# Substitutions in a minibinder against a maleylpyruvate isomerase metal-binding domain

The target was the mycothiol-dependent maleylpyruvate isomerase metal-binding domain-containing protein of a Sphaerobacteraceae bacterium: MSQHIILPDDVRRAGQICIETLSPARDMNWQRNAAGLDWSCRFTLDHIVGAVTAYAGDLAVRRVEQVEVLRKANAEQSINELLQQVEVASAVLADVCAAAPDDARGYHPSGPADWSGFAAMGCTEILIHTDDICWAFRIEFNVEPELCRRILDRLFPWAPQEGNPWQIMRWATGRGYLEGYESIGPDWEWHSRPLAEWNHGEDHPK

The starting design was a 79-residue minibinder: MELEAYKLADKTAEENGYDPLEDVGADDNGEVEPATKDNPIAIYKFIFVKGDKSLVVTIQKDVKSDDDDAKVLSVEKEN

Here is the predicted structure of the unmutated complex.
């Protein structure tokens, strides 16, 4: 089997993709909602920063109980400043992942995750919510297949192995049609715990 | 989600005197009825607001089709 193994630097790559994609749109109307969300595009971008920052803290403290990772939201930050925060958050999570031992765990509501789980979840938060914003701004957005495959193999082990990996990621997160499959909708799930703990042979339960 | 539906909504908004970039609608912009395995038709709803007026554009798209087949199902105006 080909090995598609998530890397800590994939988080940096996802952050770079987000920044490069959204920087030209910085002067659009960010108060319009991101596609499929009750969140403005601005709030969605702020959420990316907050989620990735929290993941970095959760893994860094290596507790399986929830510890609040504080980040002060600032309603006065410009879009450029928020994009700088994406760069910071993605770099911090990447470095925390690179430093973590393979057996370290951090808190996540879907179960305590290892560094590869946090890396893949961080990439997903960045890329999927960048996509939500892109739809609102009519930006065509596609993610390179190899990055998508690495994320899918770590975080969505039940996902199809054939087909366009970006389309599969959108489907797996409830955001699209995949021929031959039922829509997942808002109750989508991911496998945060170490991949070895996944119950092999089970289909996605819902 | 298909950019074709979003572009058609923008064109429809422009034809009705709205600026699709500036006249931002309320919630529910986007896909409101997803395609299913047995019915590949997705339904999209877009809301544009200009002062106390609003425009609701409902669009269908066959998500399996690569053709330009998105269609406006309705255009509703509110004062």
């Amino acid at each position: 089997m080909s090995q598609h193994i998530i890397l800590p630097d994939d988080v940096r790559r996802a952050g770079q993709i987000c920044i490069e994609t959204l920087s030209p749109a910085r002067d659009m109307n960010w108060q319009r909602n991101a596609a499929g969300l009750d969140w403005s595009c601005r709030f969605t971008l702020d959420h990316i920063v907050g989620a990735v920052t929290a993941y970095a803290g959760d893994l860094a403290v290596r507790r399986v109980e929830q510890v609040e990772v504080l980040r002060k939201a600032n309603a006065e930050q410009s879009i450029n400043e928020l994009l700088q925060q994406v760069e910071v958050a993605s770099a911090v999570l990447a470095d925390v992942c690179a430093a973590a031992p393979d057996d370290a765990r951090g808190y996540h509501p879907s179960g305590p995750a290892d560094w590869s789980g946090f890396a893949a979840m961080g990439c997903t938060e960045i890329l999927i919510h960048t996509d939500d914003i892109c739809w609102a701004f009519r930006i065509e957005f596609n993610v390179e297949p190899e990055l998508c495959r690495r994320i899918l193999d770590r975080l969505f082990p039940w996902a199809p192995q054939e087909g366009n990996p970006w389309q599969i990621m959108r489907w797996a997160t409830g955001r699209g049609y995949l021929e031959g499959y039922e829509s997942i909708g808002p109750d989508w799930e991911w496998h945060s715990r170490p991949l070895a703990e996944w119950n092999h042979g089970e289909d996605h339960p819902k | 989600m298909e950019l074709e539906a979003y572009k058609l909504a923008d064109k429809t908004a422009e034809e009705n005197g709205y600026d699709p970039l500036e006249d931002v609608g309320a919630d529910d912009n986007g896909e409101v009825e997803p395609a299913t395995k047995d019915n590949p038709i997705a339904i999209y709803k877009f809301i544009f607001v200009k002062g106390d007026k609003s425009l609701v554009v409902t669009i269908q798209k066959d998500v399996k089709s690569d053709d330009d087949d998105a269609k406006v199902l309705s255009v509703e105006k509110e004062n």

The site consisted mostly of target loops, around Arg32, Arg138 and Tyr177, together with the helical Trp135. The binder's first helix lay against Trp135 and Arg138, while its loops reached Arg32, Asn33 and the stretch from Tyr177 to Ser183. All structures and binding effects described here were computed, and none was measured. Each mutant was compared with its parent, the best design up to that point.

Mutant 1. Asparagine in place of Asp10, with alanine in place of Val24, was predicted to impair binding. In the parent, Asp10 formed a salt bridge with the target's Arg138, and Val24 rested against its Arg32. The mutant could not be placed reliably. Losing either the charge or the nonpolar contact might have been responsible.

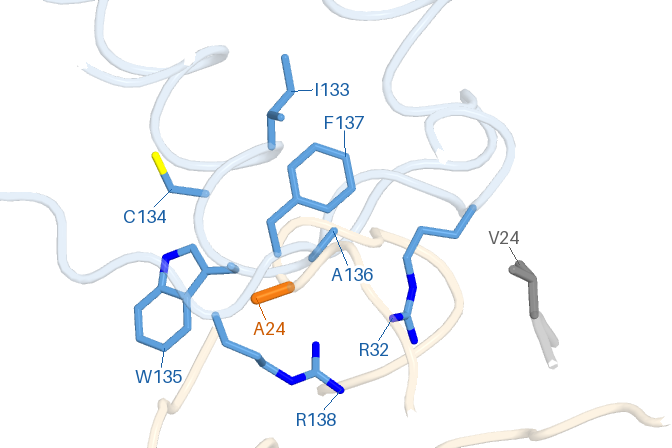
Alanine in place of Val24, overlaid on the parent's pose near target Arg32 and Arg138, with the old side chain gray, the new one orange and target residues blue. Here and below, any dashes link polar atoms that lie close in one sampled model; the discussion ignores those that don't recur across predictions.

Mutant 2. With leucine in place of Glu2 and isoleucine in place of Ala35, the binder was predicted to bind more weakly. Glu2 had only grazed the target's Trp135, whereas Ala35 had touched its Tyr177 and made a backbone hydrogen bond to its Ser183. Isoleucine may have crowded that loop, but no dependable pose emerged and the two effects could not be separated.

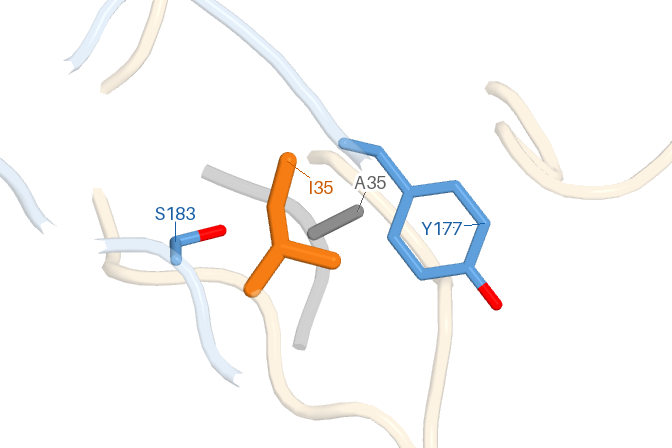
Isoleucine in place of Ala35, with target Tyr177 and Ser183.

Mutant 3. Lysine in place of Leu3 was predicted to be damaging. The leucine, on the first helix, had nestled against the target's Trp135, Arg138 and Glu140. The mutant's position was uncertain, but a charged group plausibly suited this contact less well than a hydrocarbon.

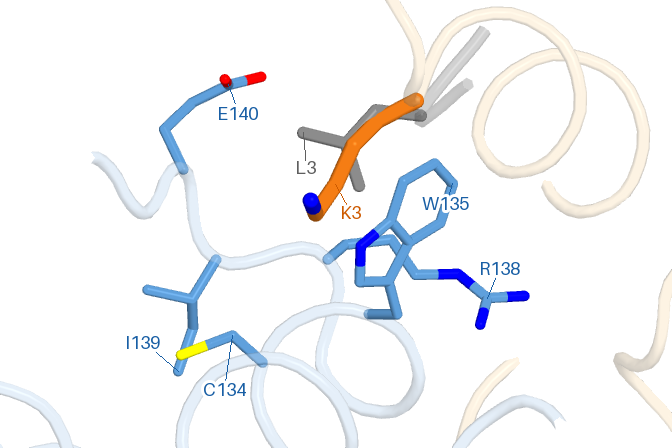
Lysine in place of Leu3, with target Trp135, Arg138 and Glu140.

Mutant 4. Glutamine in place of Tyr6 was predicted to weaken binding. One helical turn beyond Leu3, the tyrosine had lain against the target's Trp135 and Arg138. No convincing complex resulted, perhaps because a flexible amide could not supply the broad surface of an aromatic ring.

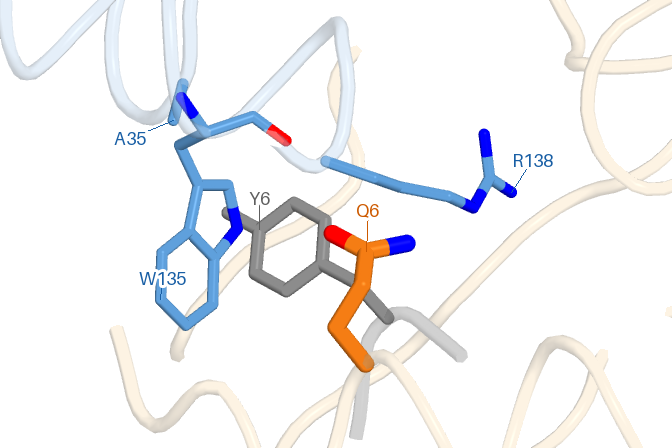
Glutamine in place of Tyr6, with target Trp135 and Arg138.

Mutant 5. Tyrosine in place of Leu3, together with tryptophan in place of Glu22, was predicted to impair binding. Leu3 had sat against the target's Trp135 patch, while Glu22, in a loop, had scarcely reached its Asn29. Either large ring might have fitted poorly, and the mutant's pose was too uncertain to tell.

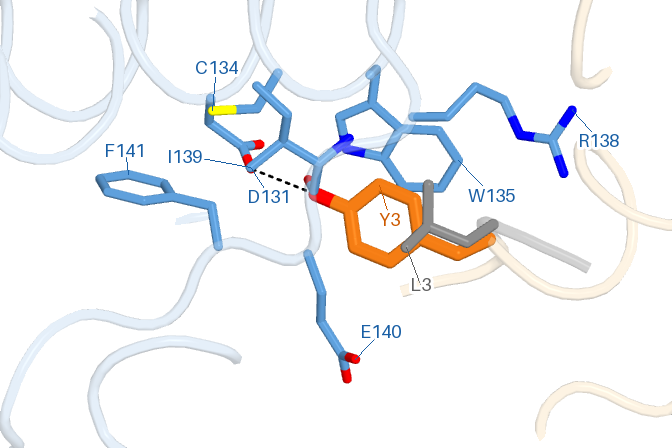
Tyrosine in place of Leu3, with target Trp135, Arg138 and Glu140.

Mutant 6. Glutamine in place of Leu21 was predicted to improve binding greatly. The loop leucine had only brushed the target's Met28, Asn29 and Arg32. Glutamine settled against Met28 and hydrogen-bonded to Arg32 and to the backbone of target Ala136, while its own backbone bonded to Asn29. An amide both donates and accepts hydrogen bonds, which probably suited this polar spot. This mutant became the parent.

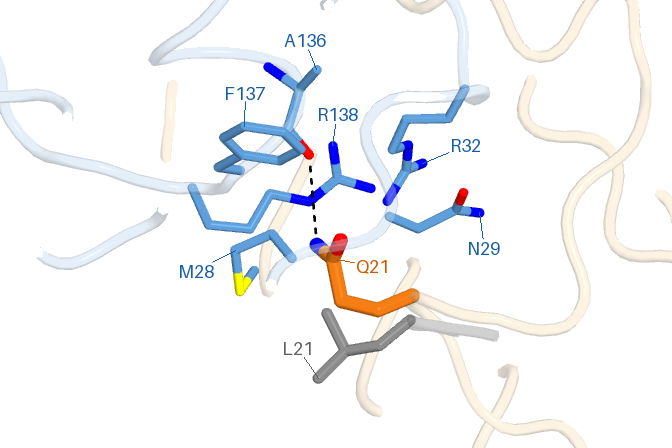
Glutamine in place of Leu21, with target Met28, Asn29, Arg32 and Ala136.

Mutant 7. Serine in place of Ala35 was predicted to be damaging. The backbone bond to the target's Ser183 survived, but the contact with its Tyr177 disappeared, as did the distant bond from binder Gln21 to target Ala136. A small nonpolar side chain seemed the better match for the tyrosine ring.

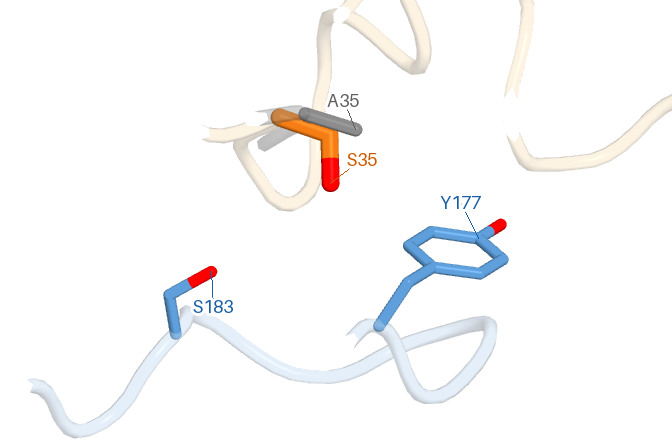
Serine in place of Ala35, with target Tyr177 and Ser183.

Mutant 8. A binder with phenylalanine in place of Pro20 and leucine in place of Val63 was predicted to bind more weakly. Phe20 kept the backbone bond to the target's Arg32 and gained contact with its Arg138. Leu63 still touched target Tyr177, now joined by binder Pro40. However, Gln21 lost its bond to target Ala136. That loss, or greater loop flexibility without proline, may have outweighed the added packing.

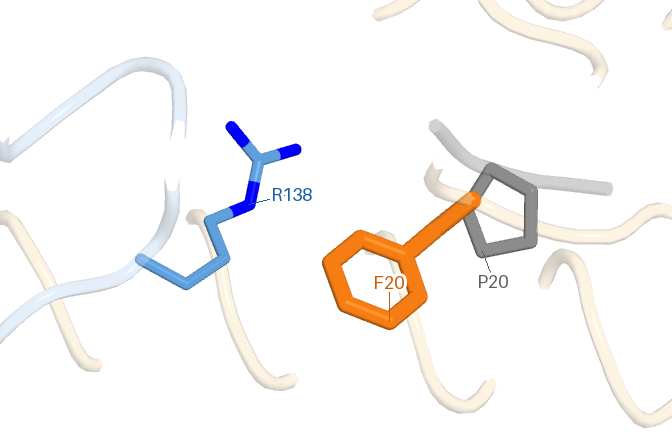
Phenylalanine in place of Pro20, with target Arg138.

Mutant 9. Tyrosines in place of both Gln21 and Lys37 were predicted to impair binding severely. Gln21 had hydrogen-bonded to the target's Asn29, Arg32 and Ala136, and Lys37 had leaned on its Gly180. No credible arrangement was found for the mutant. Losing the amide was a plausible cause, although bulk at position 37 could also have contributed.

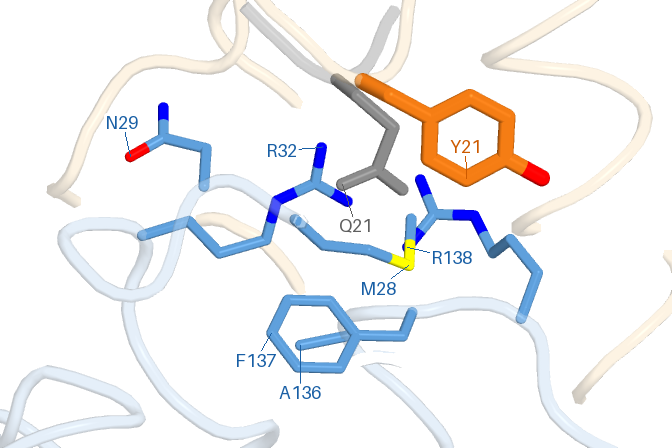
Tyrosine in place of Gln21, with target Met28, Asn29, Arg32 and Ala136.

Mutant 10. Asparagine in place of Asp10, this time alone, was predicted to be highly damaging. The aspartate had both touched the target's Arg138 and formed a salt bridge with it, and the mutant had no trustworthy pose. Because asparagine is nearly the same shape but neutral, the charge appeared to matter.

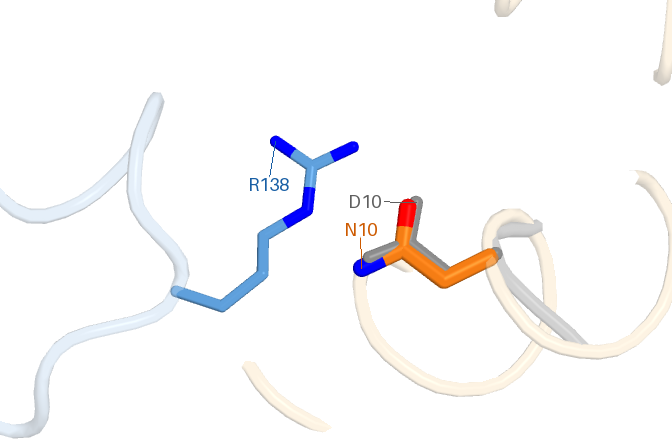
Asparagine in place of Asp10, overlaid on the parent's pose beside target Arg138.

Mutant 11. With glutamate in place of Leu3, the binder was predicted to bind far more weakly. Nothing reliable could be modelled to replace the leucine's contacts with target Trp135, Arg138 and Glu140. Both signs of charge had now fared poorly here, suggesting that nonpolar contact counted for more than pairing with the charged neighbors.

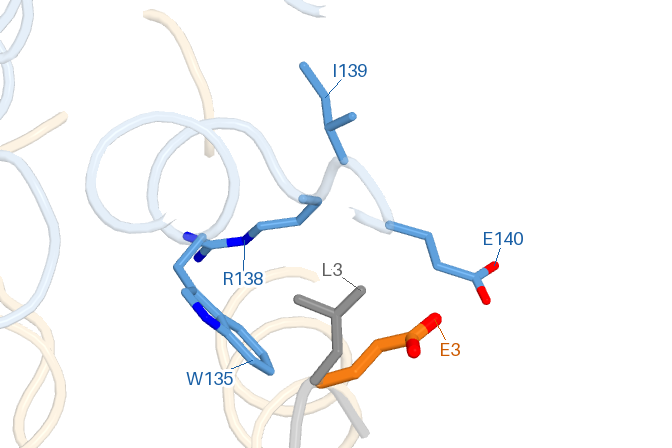
Glutamate in place of Leu3, with target Trp135, Arg138 and Glu140.

Mutant 12. Methionine in place of Leu3, with glycine in place of Lys37, was predicted to be highly advantageous. Met3 retained the contacts with target Trp135, Arg138 and Glu140. Where lysine had merely rested on the target's Gly180, the Gly37 backbone hydrogen-bonded to Tyr177 and to the backbones of Gly180 and Tyr181. Binder Ala35 lost its bond to target Ser183, but Thr36 bonded to that residue's backbone, Pro34 touched it, and Pro40 met Tyr177. Glycine's small size and flexibility may have let the two loops close together, though neither substitution was tested alone. Both were carried forward in the new parent.

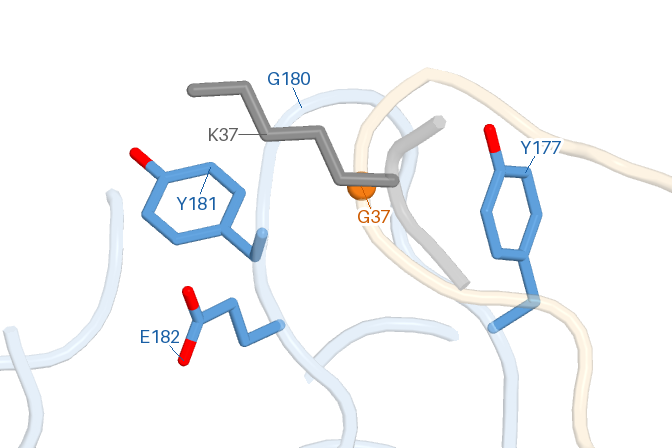
Glycine in place of Lys37, with target Tyr177, Gly180 and Tyr181.

Mutant 13. Alanine in place of Met3 was predicted to impair binding sharply. The mutant's placement was unresolved, but a methyl group was probably too short to cover target Trp135, Arg138 and Glu140 as methionine and leucine had.

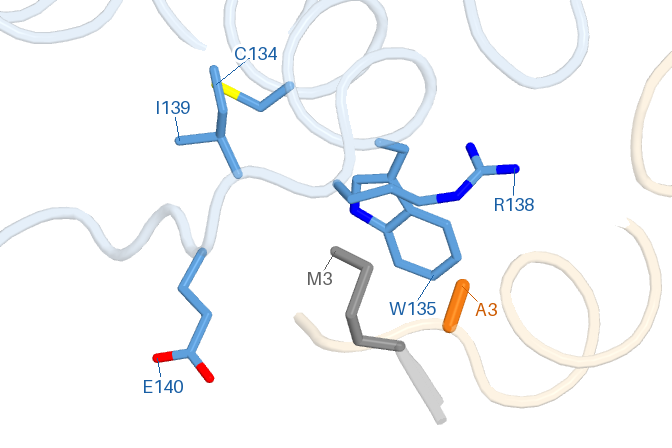
Alanine in place of Met3, with target Trp135, Arg138 and Glu140.

Mutant 14. Valine in place of Tyr6, with phenylalanine in place of Asn29, was predicted to be very damaging. Val6 still met the target's Trp135 and Arg138. Position 29, on the binder's first strand, went from skimming target Asn33 through Gly36 to skimming only Gly36. Elsewhere, binder Glu2 lost a salt bridge with target Arg170, and Glu22 lost contact with the target's own Asn29. Valine's smaller surface and poor helix propensity may have contributed, but its effect was not isolated.

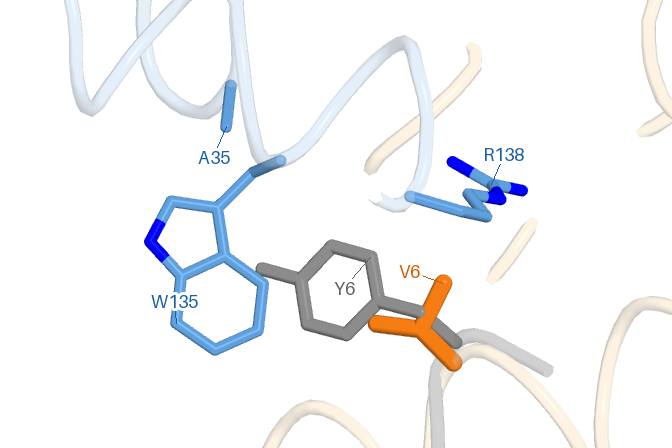
Valine in place of Tyr6, with target Trp135 and Arg138.

Mutant 15. Glutamate in place of Asp10 was predicted to give much weaker binding. Although the charge was preserved, no well-defined complex emerged to show whether the salt bridge with target Arg138 survived. Taken with the asparagine result, this suggested that the position needed both aspartate's charge and its short reach.

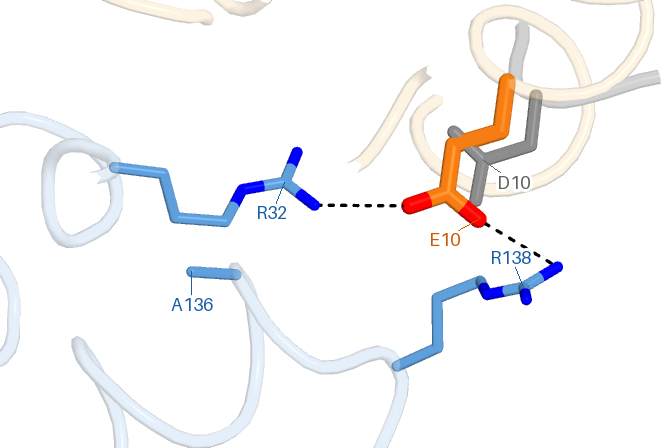
Glutamate in place of Asp10, with target Arg32 and Arg138.

Mutant 16. Asparagine in place of Asp28 was predicted to be tolerated, with little change in binding. The loop aspartate's salt bridge with target Arg32 became a hydrogen bond, so a neutral polar partner apparently sufficed. The parent was retained.

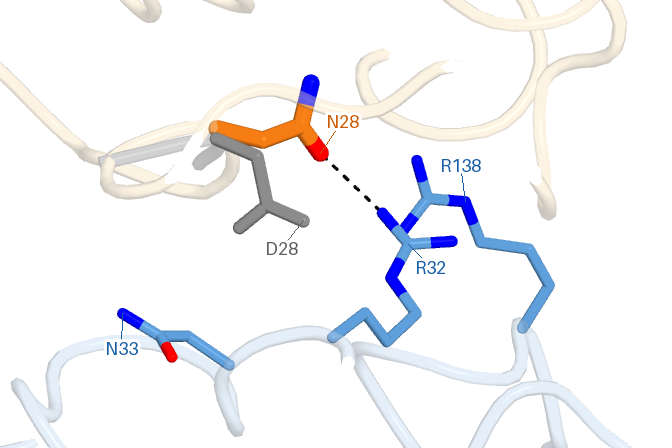
Asparagine in place of Asp28, with target Arg32 and Asn33.

The best design overall was mutant 12, which carried Met3, Gln21 and Gly37. It had a confidently modelled interface and was predicted to bind far more tightly than the starting design: MEMEAYKLADKTAEENGYDPQEDVGADDNGEVEPATGDNPIAIYKFIFVKGDKSLVVTIQKDVKSDDDDAKVLSVEKEN

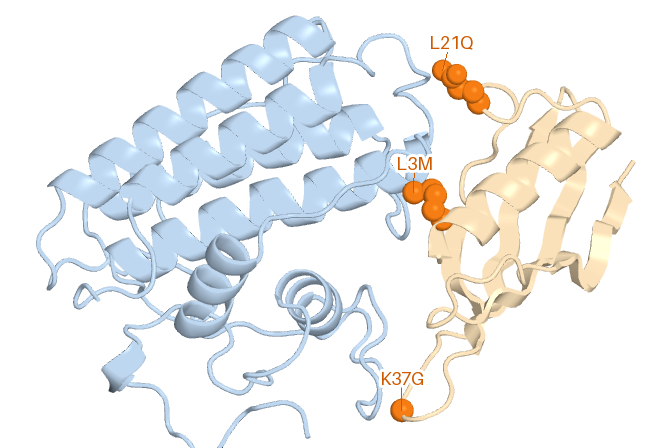
The whole final complex, with the target pale blue, the binder pale orange and the side chains that differ from the start as orange spheres.

Against the target's Trp135 and Arg138, the predictions favored a helix bearing methionine or leucine at position 3, tyrosine at 6 and aspartate at 10. Near target Met28 and Arg32 they favored glutamine at 21, although its modelled bonds to Arg32 and Ala136 did not persist in the final complex. Position 28 accepted either aspartate or asparagine. Along the target's Tyr177 to Ser183 loop, the preferred design used small residues and backbone hydrogen bonds, with alanine at 35 and glycine at 37, the latter tested only alongside Met3. Binder Val63 and Lys64 also covered Tyr177, and Lys64 paired with target Glu179.

The predictions argued against a charged or very short side chain at position 3, glutamine at 6, neutralizing or lengthening Asp10, and serine at 35. Every mutant that introduced an aromatic ring was also predicted to bind more weakly, though each carried a second substitution.